# A minibinder against an Amaricoccus NtrC family response regulator

Target, a DNA-binding NtrC family response regulator from Amaricoccus, or possibly one domain of it: MKTSLTSLEDILLLEDDALISLDTEDMLLSLGAGRVHVAHSLDEAEGIIARQKLDAAVLDLVIGAARSEDLARRLVEQSMPVIFASGYGDVGAIAEGLEHVPTVRKPYSAQALEAALAAAFSGYKMN

Starting minibinder, 90 residues: MTKKEKLEMFDKMYNEIYEEFKEELIELPDDAEALEKLENKTYDYLKENFKKEVEATDDKEYLQMLLVVVARVVTARLGREIRRRKRARQ

Co-folded model of the target and the binder:
């Protein structure tokens, strides 16, 4: 399926579960991603961000014992399209200033992932 | 679930799909609809065969998610690996 997304050349995927990351990587590639940069921790994500220009990010909301909201805020402030993936047992309000960030619930379909990414790109591109 | 328990569960599910569906994986047409249908069959099979594990676990939501994810990932990737090995032997 050809997506309406304008750029998926380099996508950051923050996900600590190896199997879920493989599943999501496959979905992103099927949606037209050029490369998927997988980070299994916030530290690994920081390394990728420092070395690589990224077009969008799919961030597990809770990764290990940490939350990805501080990272998401920095990326949003840099005008990067961002979506959250929320998992089992994940509760609580999204941090102030991130209410507009689309969220998909695990396990998500390719269609749900595509819709969230389209929403993230539309919010960014409209200005 | 611990990392060790997750790996053991994945190995069990992988082996169940391989043993039950290897002939269908070998013969799978190269098209998305055929893959999706087989993924659904593998999901239904895993759901039935791991029913007791799902009922017993403290990580019910995770294990239910794992059934979906494993069915998709293993069916697609195992099918590609089986066909790749078959071609290499020719």
């Amino acid at each position: 399926m050809k997506t309406s997304l304008t750029s998926l050349e380099d996508i950051l995927l923050l996900e600590d579960d190896a199997l879920i990351s493989l599943d999501t990587e496959d979905m992103l590639l099927s949606l037209g991603a050029g490369r998927v940069h997988v980070a299994h921790s916030l530290d690994e994500a920081e390394g990728i961000i420092a070395r690589q220009k990224l077009d969008a990010a799919v961030l597990d909301l809770v990764i290990g014992a940490a939350r990805s909201e501080d990272l998401a805020r920095r990326l949003v402030e840099q005008s990067m399209p961002v979506i959250f993936a929320s998992g089992y047992g994940d509760v609580g309000a999204i941090a102030e200033g991130l209410e507009h960030v689309p969220t998909v619930r695990k396990p998500y379909s390719a269609q749900a992932l595509e819709a969230a990414l389209a929403a993230a790109f539309s919010g960014y591109k409209m200005n | 679930m611990t990392k060790k328990e997750k790996l053991e569960m994945f190995d069990k599910m992988y082996n169940e799909i391989y043993e039950e569906f290897k002939e269908e994986l070998i013969e799978l047409p190269d098209d998305a609809e055929a893959l999706e249908k087989l993924e659904n069959k593998t999901y239904d099979y895993l759901k039935e065969n791991f029913k007791k594990e799902v009922e017993a676990t403290d990580d019910k939501e995770y294990l239910q998610m794992l059934l979906v994810v494993v069915a998709r990932v293993v069916t697609a990737r195992l099918g590609r690996e089986i066909r790749r090995r078959k071609r290499a032997r020719q």

The site combines a target helix with neighboring loops. The helix presents nonpolar Leu19, Ile20 and Leu22 beside acidic Asp23, Glu25 and Asp26, while the loops supply Asp17, Tyr88 and the stretch from Lys106 to Ser109. The binder meets this surface mainly with its third helix, helped by Phe10 from its first.

All structures and outcomes here are computed, not measured, so read every binding effect as a prediction. Each design edits the parent sequence, meaning the best binder so far, and is compared with it.

## The nonpolar patch and the supporting helices

I'd call methionine 65 to serine with valine 69 to isoleucine a heavy loss for predicted binding. In the parent, Met65 lies against target Ile20, Lys106 and Pro107, and Val69 against target Leu19, Ile20 and Asp23. The variant cannot be placed reliably. Serine may leave a gap, or isoleucine may crowd its neighbors.

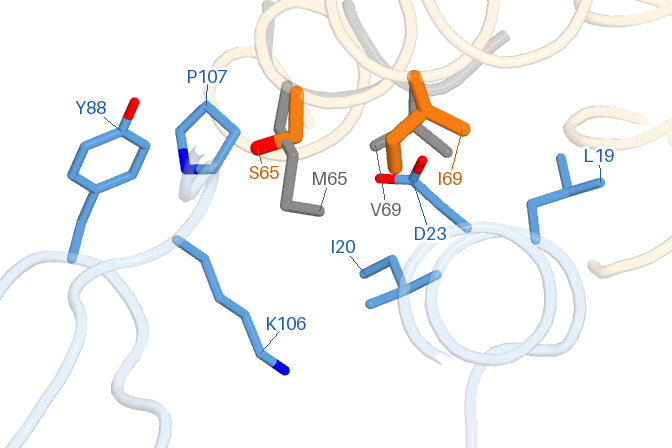
Methionine 65 to serine and valine 69 to isoleucine, with old side chains gray, new ones orange, and target residues including Leu19, Ile20 and Pro107 blue. In every panel, a dashed line is a polar contact in that particular model; the discussion ignores those that don't recur across predictions.

Against the target, the design with lysine 6 to arginine and lysine 60 to glutamate is predicted to perform far worse than the parent. Binder Lys6 only grazes target Asp17, and binder Lys60 has no lasting contact, yet no dependable complex emerges. Such sparse contacts do not explain the loss.

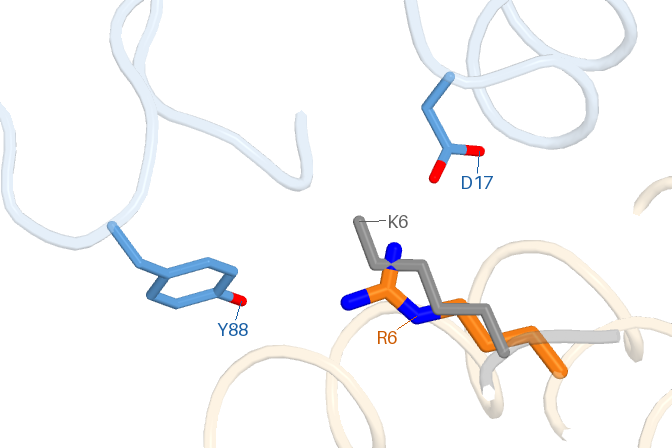
Lysine 6 to arginine, with target Asp17 and Tyr88.

Methionine 9 to phenylalanine with glutamate 39 to lysine seems to enhance predicted affinity. These positions, in the binder's first and second helices, have no steady contact with the target before or after. An effect on the binder's own packing or charge is possible, but the interface offers no explanation. Both edits enter the parent sequence.

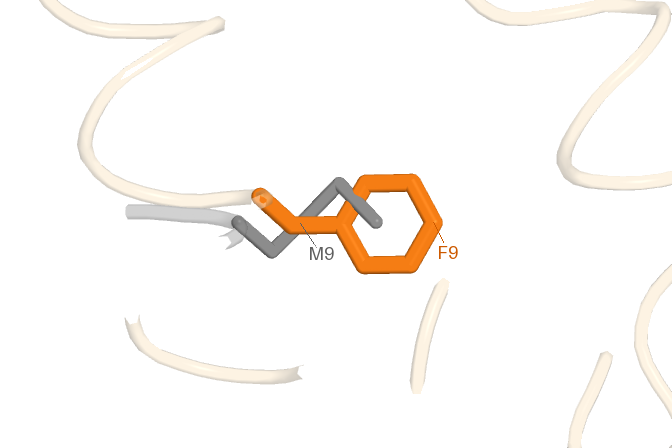
Methionine 9 to phenylalanine, with no target residue near enough to draw.

With glutamate 27 to aspartate and alanine 76 to threonine, modeled binding outperforms the parent's. Binder position 27, in the first helix, stays out of the interface. In the third helix, Thr76 brushes target Asp26, where alanine had no steady contact. A small polar group could suit this acidic edge, though neither edit is tested alone. Both are carried forward.

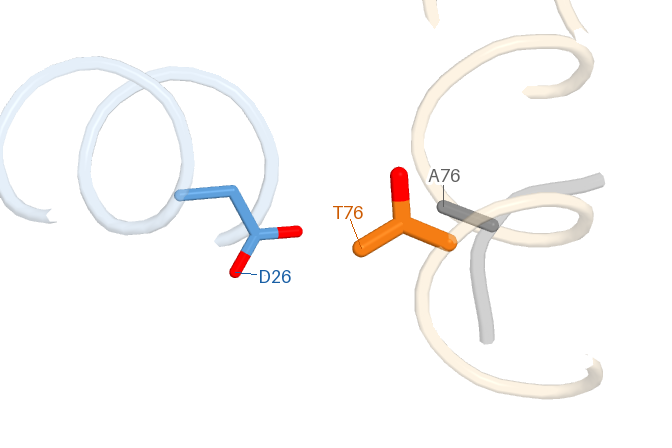
Alanine 76 to threonine, with target Asp26.

## The third helix along the target's loops and helix

Consider glutamate 16 to alanine with methionine 65 to aspartate, a pair predicted to worsen binding sharply. Binder position 16 is off the interface. Asp65 keeps target Pro107 and reaches target Tyr88, but gives up methionine's contacts with target Ile20 and Lys106. A short, charged side chain probably pays to shed water here while covering less nonpolar surface.

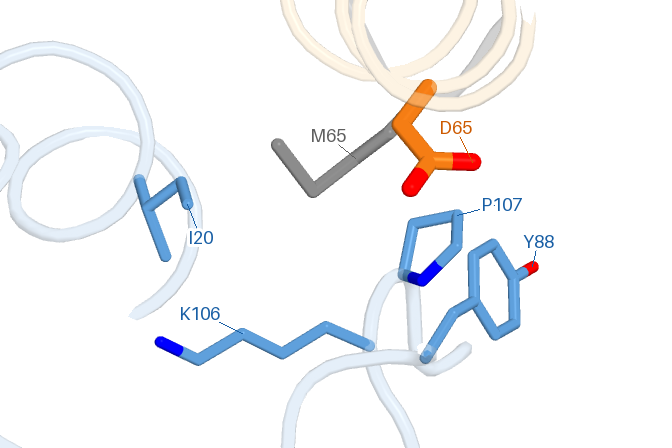
Methionine 65 to aspartate, with target Ile20, Tyr88, Lys106 and Pro107.

Glutamate 61 to valine with valine 73 to alanine renders the binder far less potent in the prediction. The parent's Glu61 rests on target Tyr88, and its Val73 on target Leu22 and Asp23. Both replacements are shorter and may withdraw that packing, but the variant's placement is too uncertain to tell.

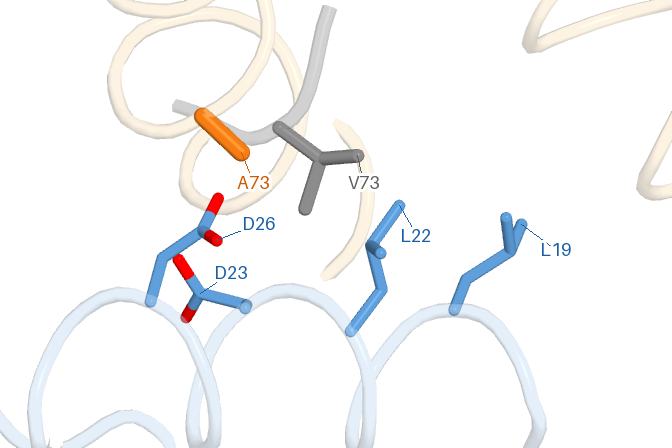
Valine 73 to alanine, with target Leu19, Leu22, Asp23 and Asp26.

I'd call methionine 65 to leucine with threonine 76 to alanine neutral for predicted binding. Leu65 retains target Ile20, Lys106 and Pro107, suggesting that a sizable nonpolar side chain supplies what serine and aspartate lack. Ala76 skims target Asp26 much as threonine does, so the hydroxyl may matter little. The parent sequence stays as it is.

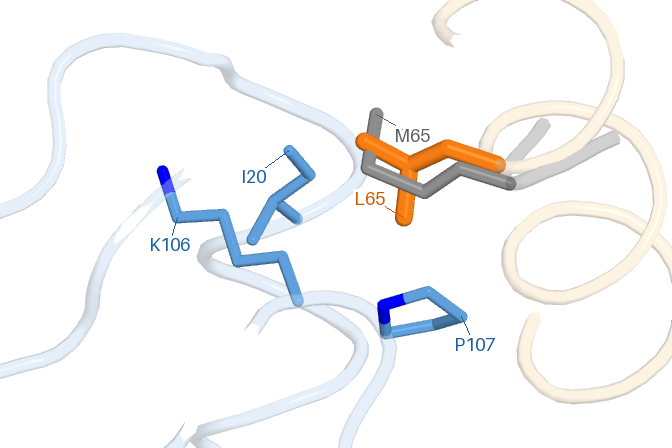
Methionine 65 to leucine, with target Ile20, Lys106 and Pro107.

The design with tyrosine 62 to phenylalanine and leucine 66 to glutamine is expected to perform worse against the target than the parent. Lacking the hydroxyl, Phe62 loses the hydrogen bond to target Asp17 and only grazes target Tyr88. Gln66, like leucine, lightly touches target Leu19, while binder Val69 loses target Ile20. The missing hydrogen bond is a plausible cause, though not an isolated one.

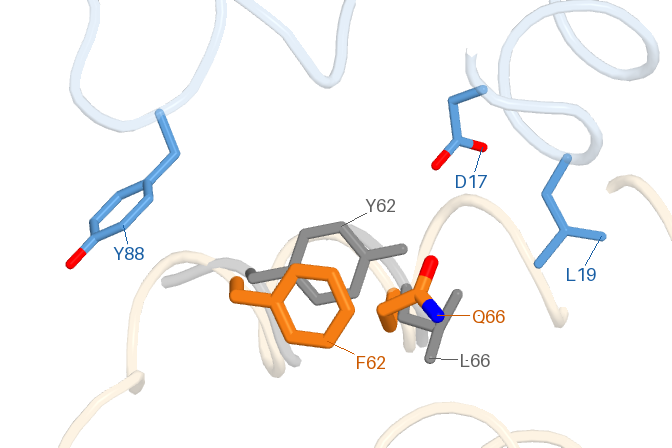
Tyrosine 62 to phenylalanine and leucine 66 to glutamine, with target Asp17, Leu19 and Tyr88.

## Around target Leu19, Leu22 and Asp23

Valine 69 to arginine with arginine 80 to serine seems to diminish predicted affinity greatly. Arg69 forms a salt bridge with target Asp23 and trades target Ile20 for Leu22, and the binder sits differently. Ser80 drops a faint contact with target Asp26. The new bridge apparently cannot make up for the disturbed fit.

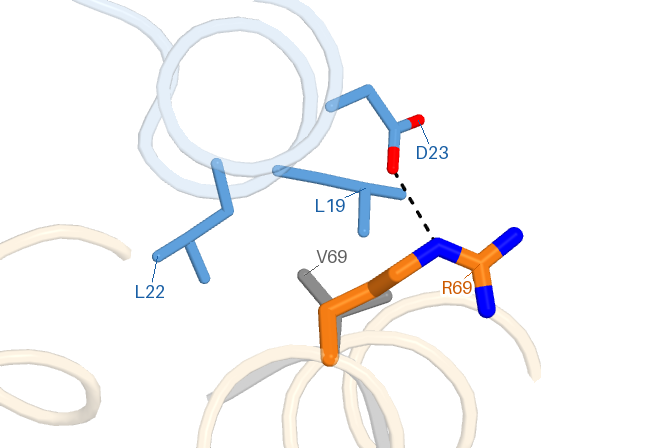
Valine 69 to arginine, with the old binder laid onto the new pose beside target Leu19, Leu22 and Asp23.

With valine 68 to alanine and arginine 77 to proline, computed binding falls far short of the parent's. Binder Val68 rests on target Pro107, while binder Arg77 lies along target Leu22 and forms salt bridges with target Glu25 and Asp26. The variant finds no convincing placement. Proline removes the charge and probably distorts the helix, and alanine offers less surface for packing.

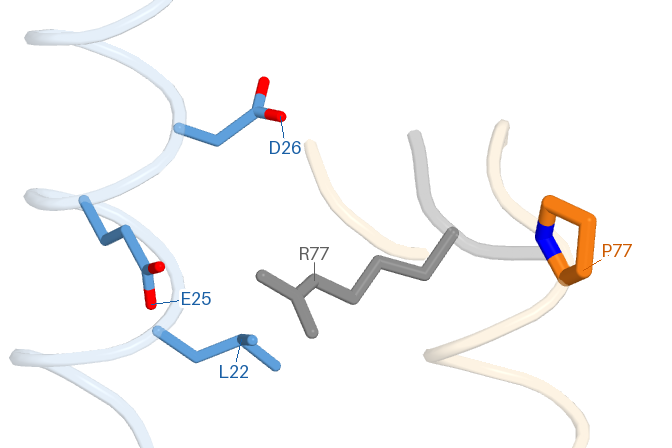
Arginine 77 to proline, with target Leu22, Glu25 and Asp26.

Consider lysine 6 to arginine with valine 69 to threonine, a pair expected to worsen binding severely. Binder position 6 still just reaches target Asp17, and Thr69 keeps target Leu19, Ile20 and Asp23. Threonine resembles valine in shape but swaps a methyl for a hydroxyl, which may be costly to bury. Arg6 also appeared in an earlier heavy loss and may contribute.

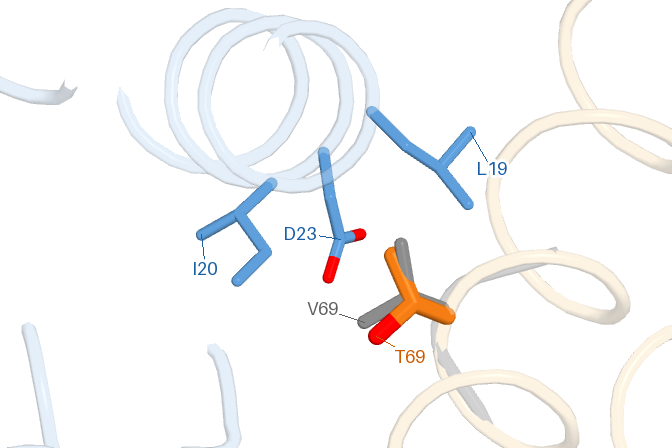
Valine 69 to threonine, with target Leu19, Ile20 and Asp23.

Aspartate 59 to serine with valine 69 to threonine renders the modeled binder less potent. Position 59, in a binder loop, has no lasting target contact either way. Thr69 again keeps valine's neighbors, and binder Arg72 gains packing on target Asp23. A loss with a different companion edit strengthens the suspicion that position 69 needs to be nonpolar.

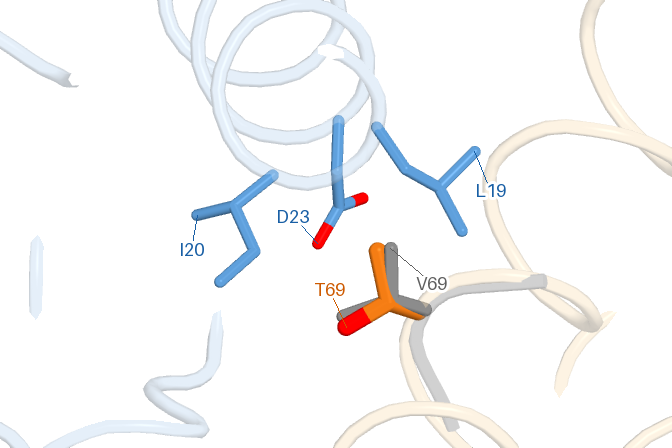
Valine 69 to threonine, beside target Leu19, Ile20 and Asp23.

I'd call leucine 66 to methionine with valine 73 to leucine a draw for predicted binding. Met66 sits more firmly on target Leu19, and binder Tyr62 gains packing on target Asp17. However, Leu73 keeps only target Leu22, binder Val69 loses target Ile20, and binder Arg77 loses target Leu22. Gains and losses seem to cancel, and the parent sequence stands.

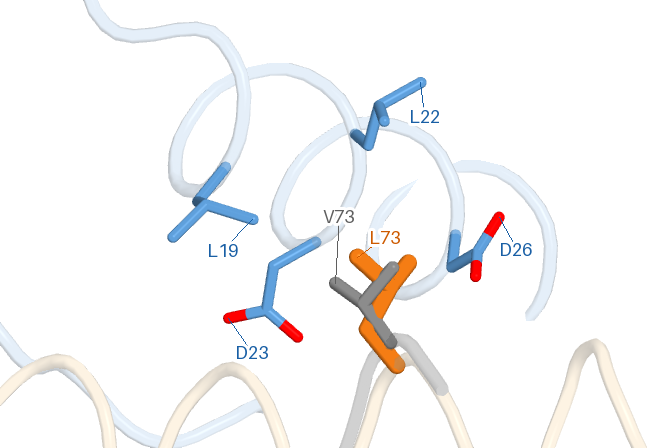
Valine 73 to leucine, with target Leu19, Leu22, Asp23 and Asp26.

Against the target, the design with valine 69 to phenylalanine and arginine 77 to serine is computed to perform far worse than the parent. Phe69 exchanges target Leu19 for Pro107, and binder Arg72 gains packing on target Asp23. Ser77 forfeits target Leu22 and the salt bridges to target Glu25 and Asp26. The bulky ring, the lost charge or both could be responsible.

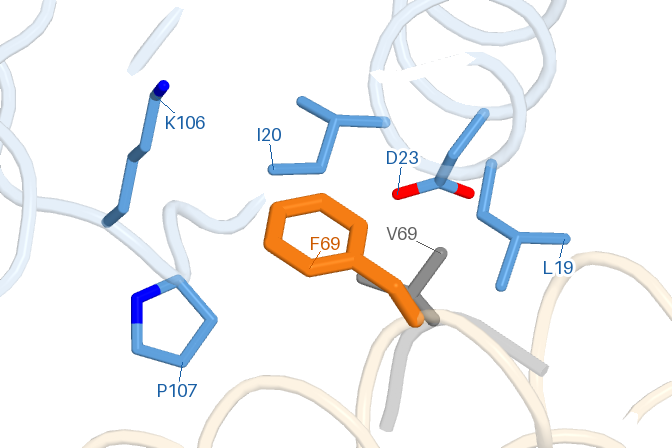
Valine 69 to phenylalanine, with target Leu19, Ile20, Asp23, Lys106 and Pro107.

## The acidic patch and the binder's flanks

Alanine 34 to glutamate with lysine 37 to glutamate seems to reduce predicted affinity. Neither position in the binder's second helix engages the target steadily before or after, so contacts give no explanation. Added negative charge might be unfavorable toward an acidic site even from a distance.

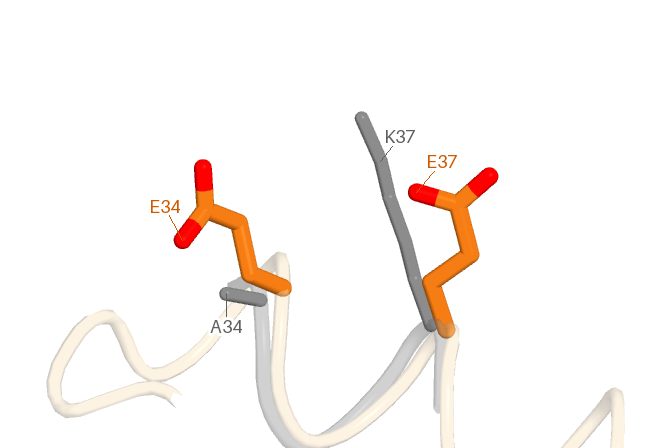
Alanine 34 to glutamate and lysine 37 to glutamate, with no target residue near enough to draw.

With threonine 76 to isoleucine and arginine 80 to isoleucine, modeled binding underperforms the parent's. Ile76 presses against target Asp26, which threonine only brushed, while Ile80 loses arginine's light touch on that residue. Covering a carboxylate with hydrocarbon while removing a nearby positive charge is probably a poor exchange.

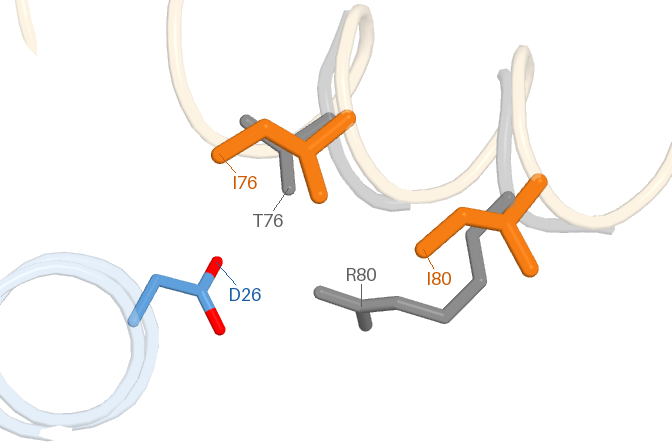
Threonine 76 to isoleucine and arginine 80 to isoleucine, with target Asp26.

Consider leucine 66 to glutamate with arginine 80 to alanine, which tends to worsen computed binding. Glu66 still grazes target Leu19, and Ala80 no longer reaches target Asp26. The contacts change little, but both edits make the binder more negative, which may suit this surface poorly.

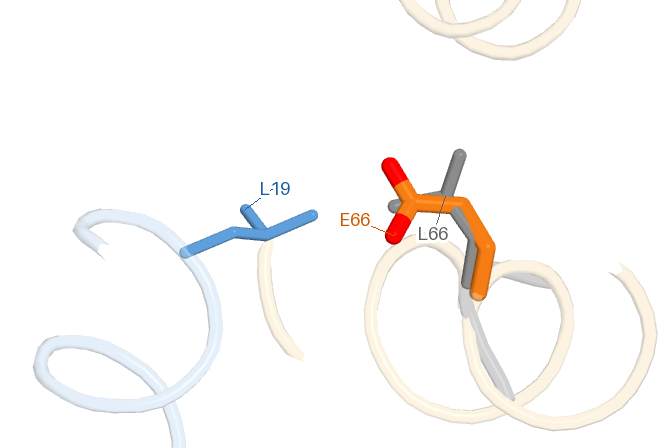
Leucine 66 to glutamate, with target Leu19.

Valine 70 to methionine with arginine 72 to methionine is predicted to render the binder far less potent. The parent's Val70 only skims target Leu19, whereas its Arg72 forms a salt bridge with target Asp23 and a hydrogen bond to the backbone of target Tyr108. Methionine can replace neither interaction. That is the likelier cause, although the edits come together and the variant yields no reliable complex.

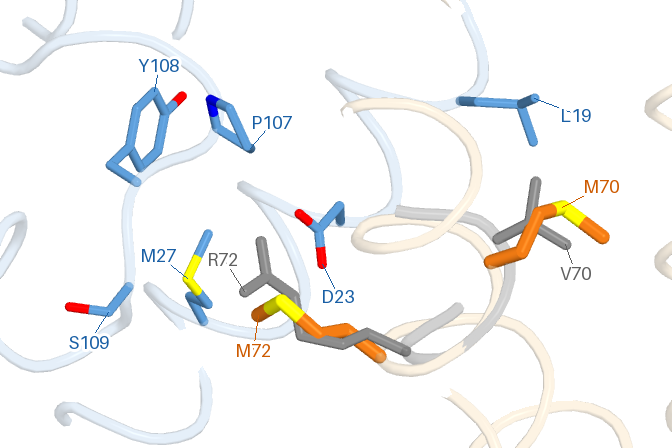
Valine 70 to methionine and arginine 72 to methionine, laid onto the earlier design's pose beside target residues including Leu19, Asp23 and Tyr108.

## The interface as a whole

The best design overall: MTKKEKLEFFDKMYNEIYEEFKEELIDLPDDAEALEKLKNKTYDYLKENFKKEVEATDDKEYLQMLLVVVARVVTTRLGREIRRRKRARQ

It carries methionine 9 to phenylalanine, glutamate 27 to aspartate, glutamate 39 to lysine and alanine 76 to threonine. Its predicted binding is far better than the starting binder's, with moderate confidence in the interface. Of the edited residues, only Thr76 touches the target, and lightly, so contacts leave the gain largely unexplained.

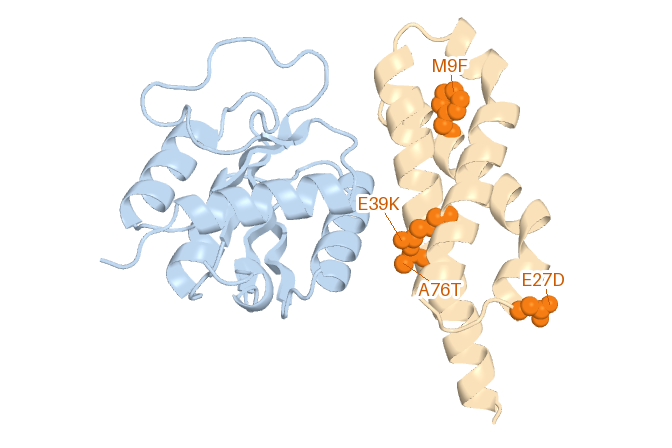
The final complex, with the target pale blue, the binder pale orange, and side chains that differ from the start as orange spheres.

The predictions favor a binder helix with a closely fitted nonpolar center. That means methionine or leucine at 65 against target Ile20, Lys106 and Pro107, valine at 69 against target Leu19, Ile20 and Asp23, and valine or perhaps leucine at 73 against target Leu22. Binder Phe10, Glu61 and Val68 add packing on target Leu19, Tyr88 and Pro107, respectively. Around this center, the favored polar anchors are binder Tyr62 for target Asp17, binder Arg72 for target Asp23 and the Tyr108 backbone, and binder Arg77 for target Glu25 and Asp26.

Because every edit comes paired with another, these preferences are inferences. On that footing, the predictions argue against short polar residues at binder position 65, larger or more polar ones at 69, polar ones at 66, and proline within the contact helix. They also discourage arginine at 6, removing the arginines at 72, 77 or 80, and adding negative charge to a binder that faces this acidic site.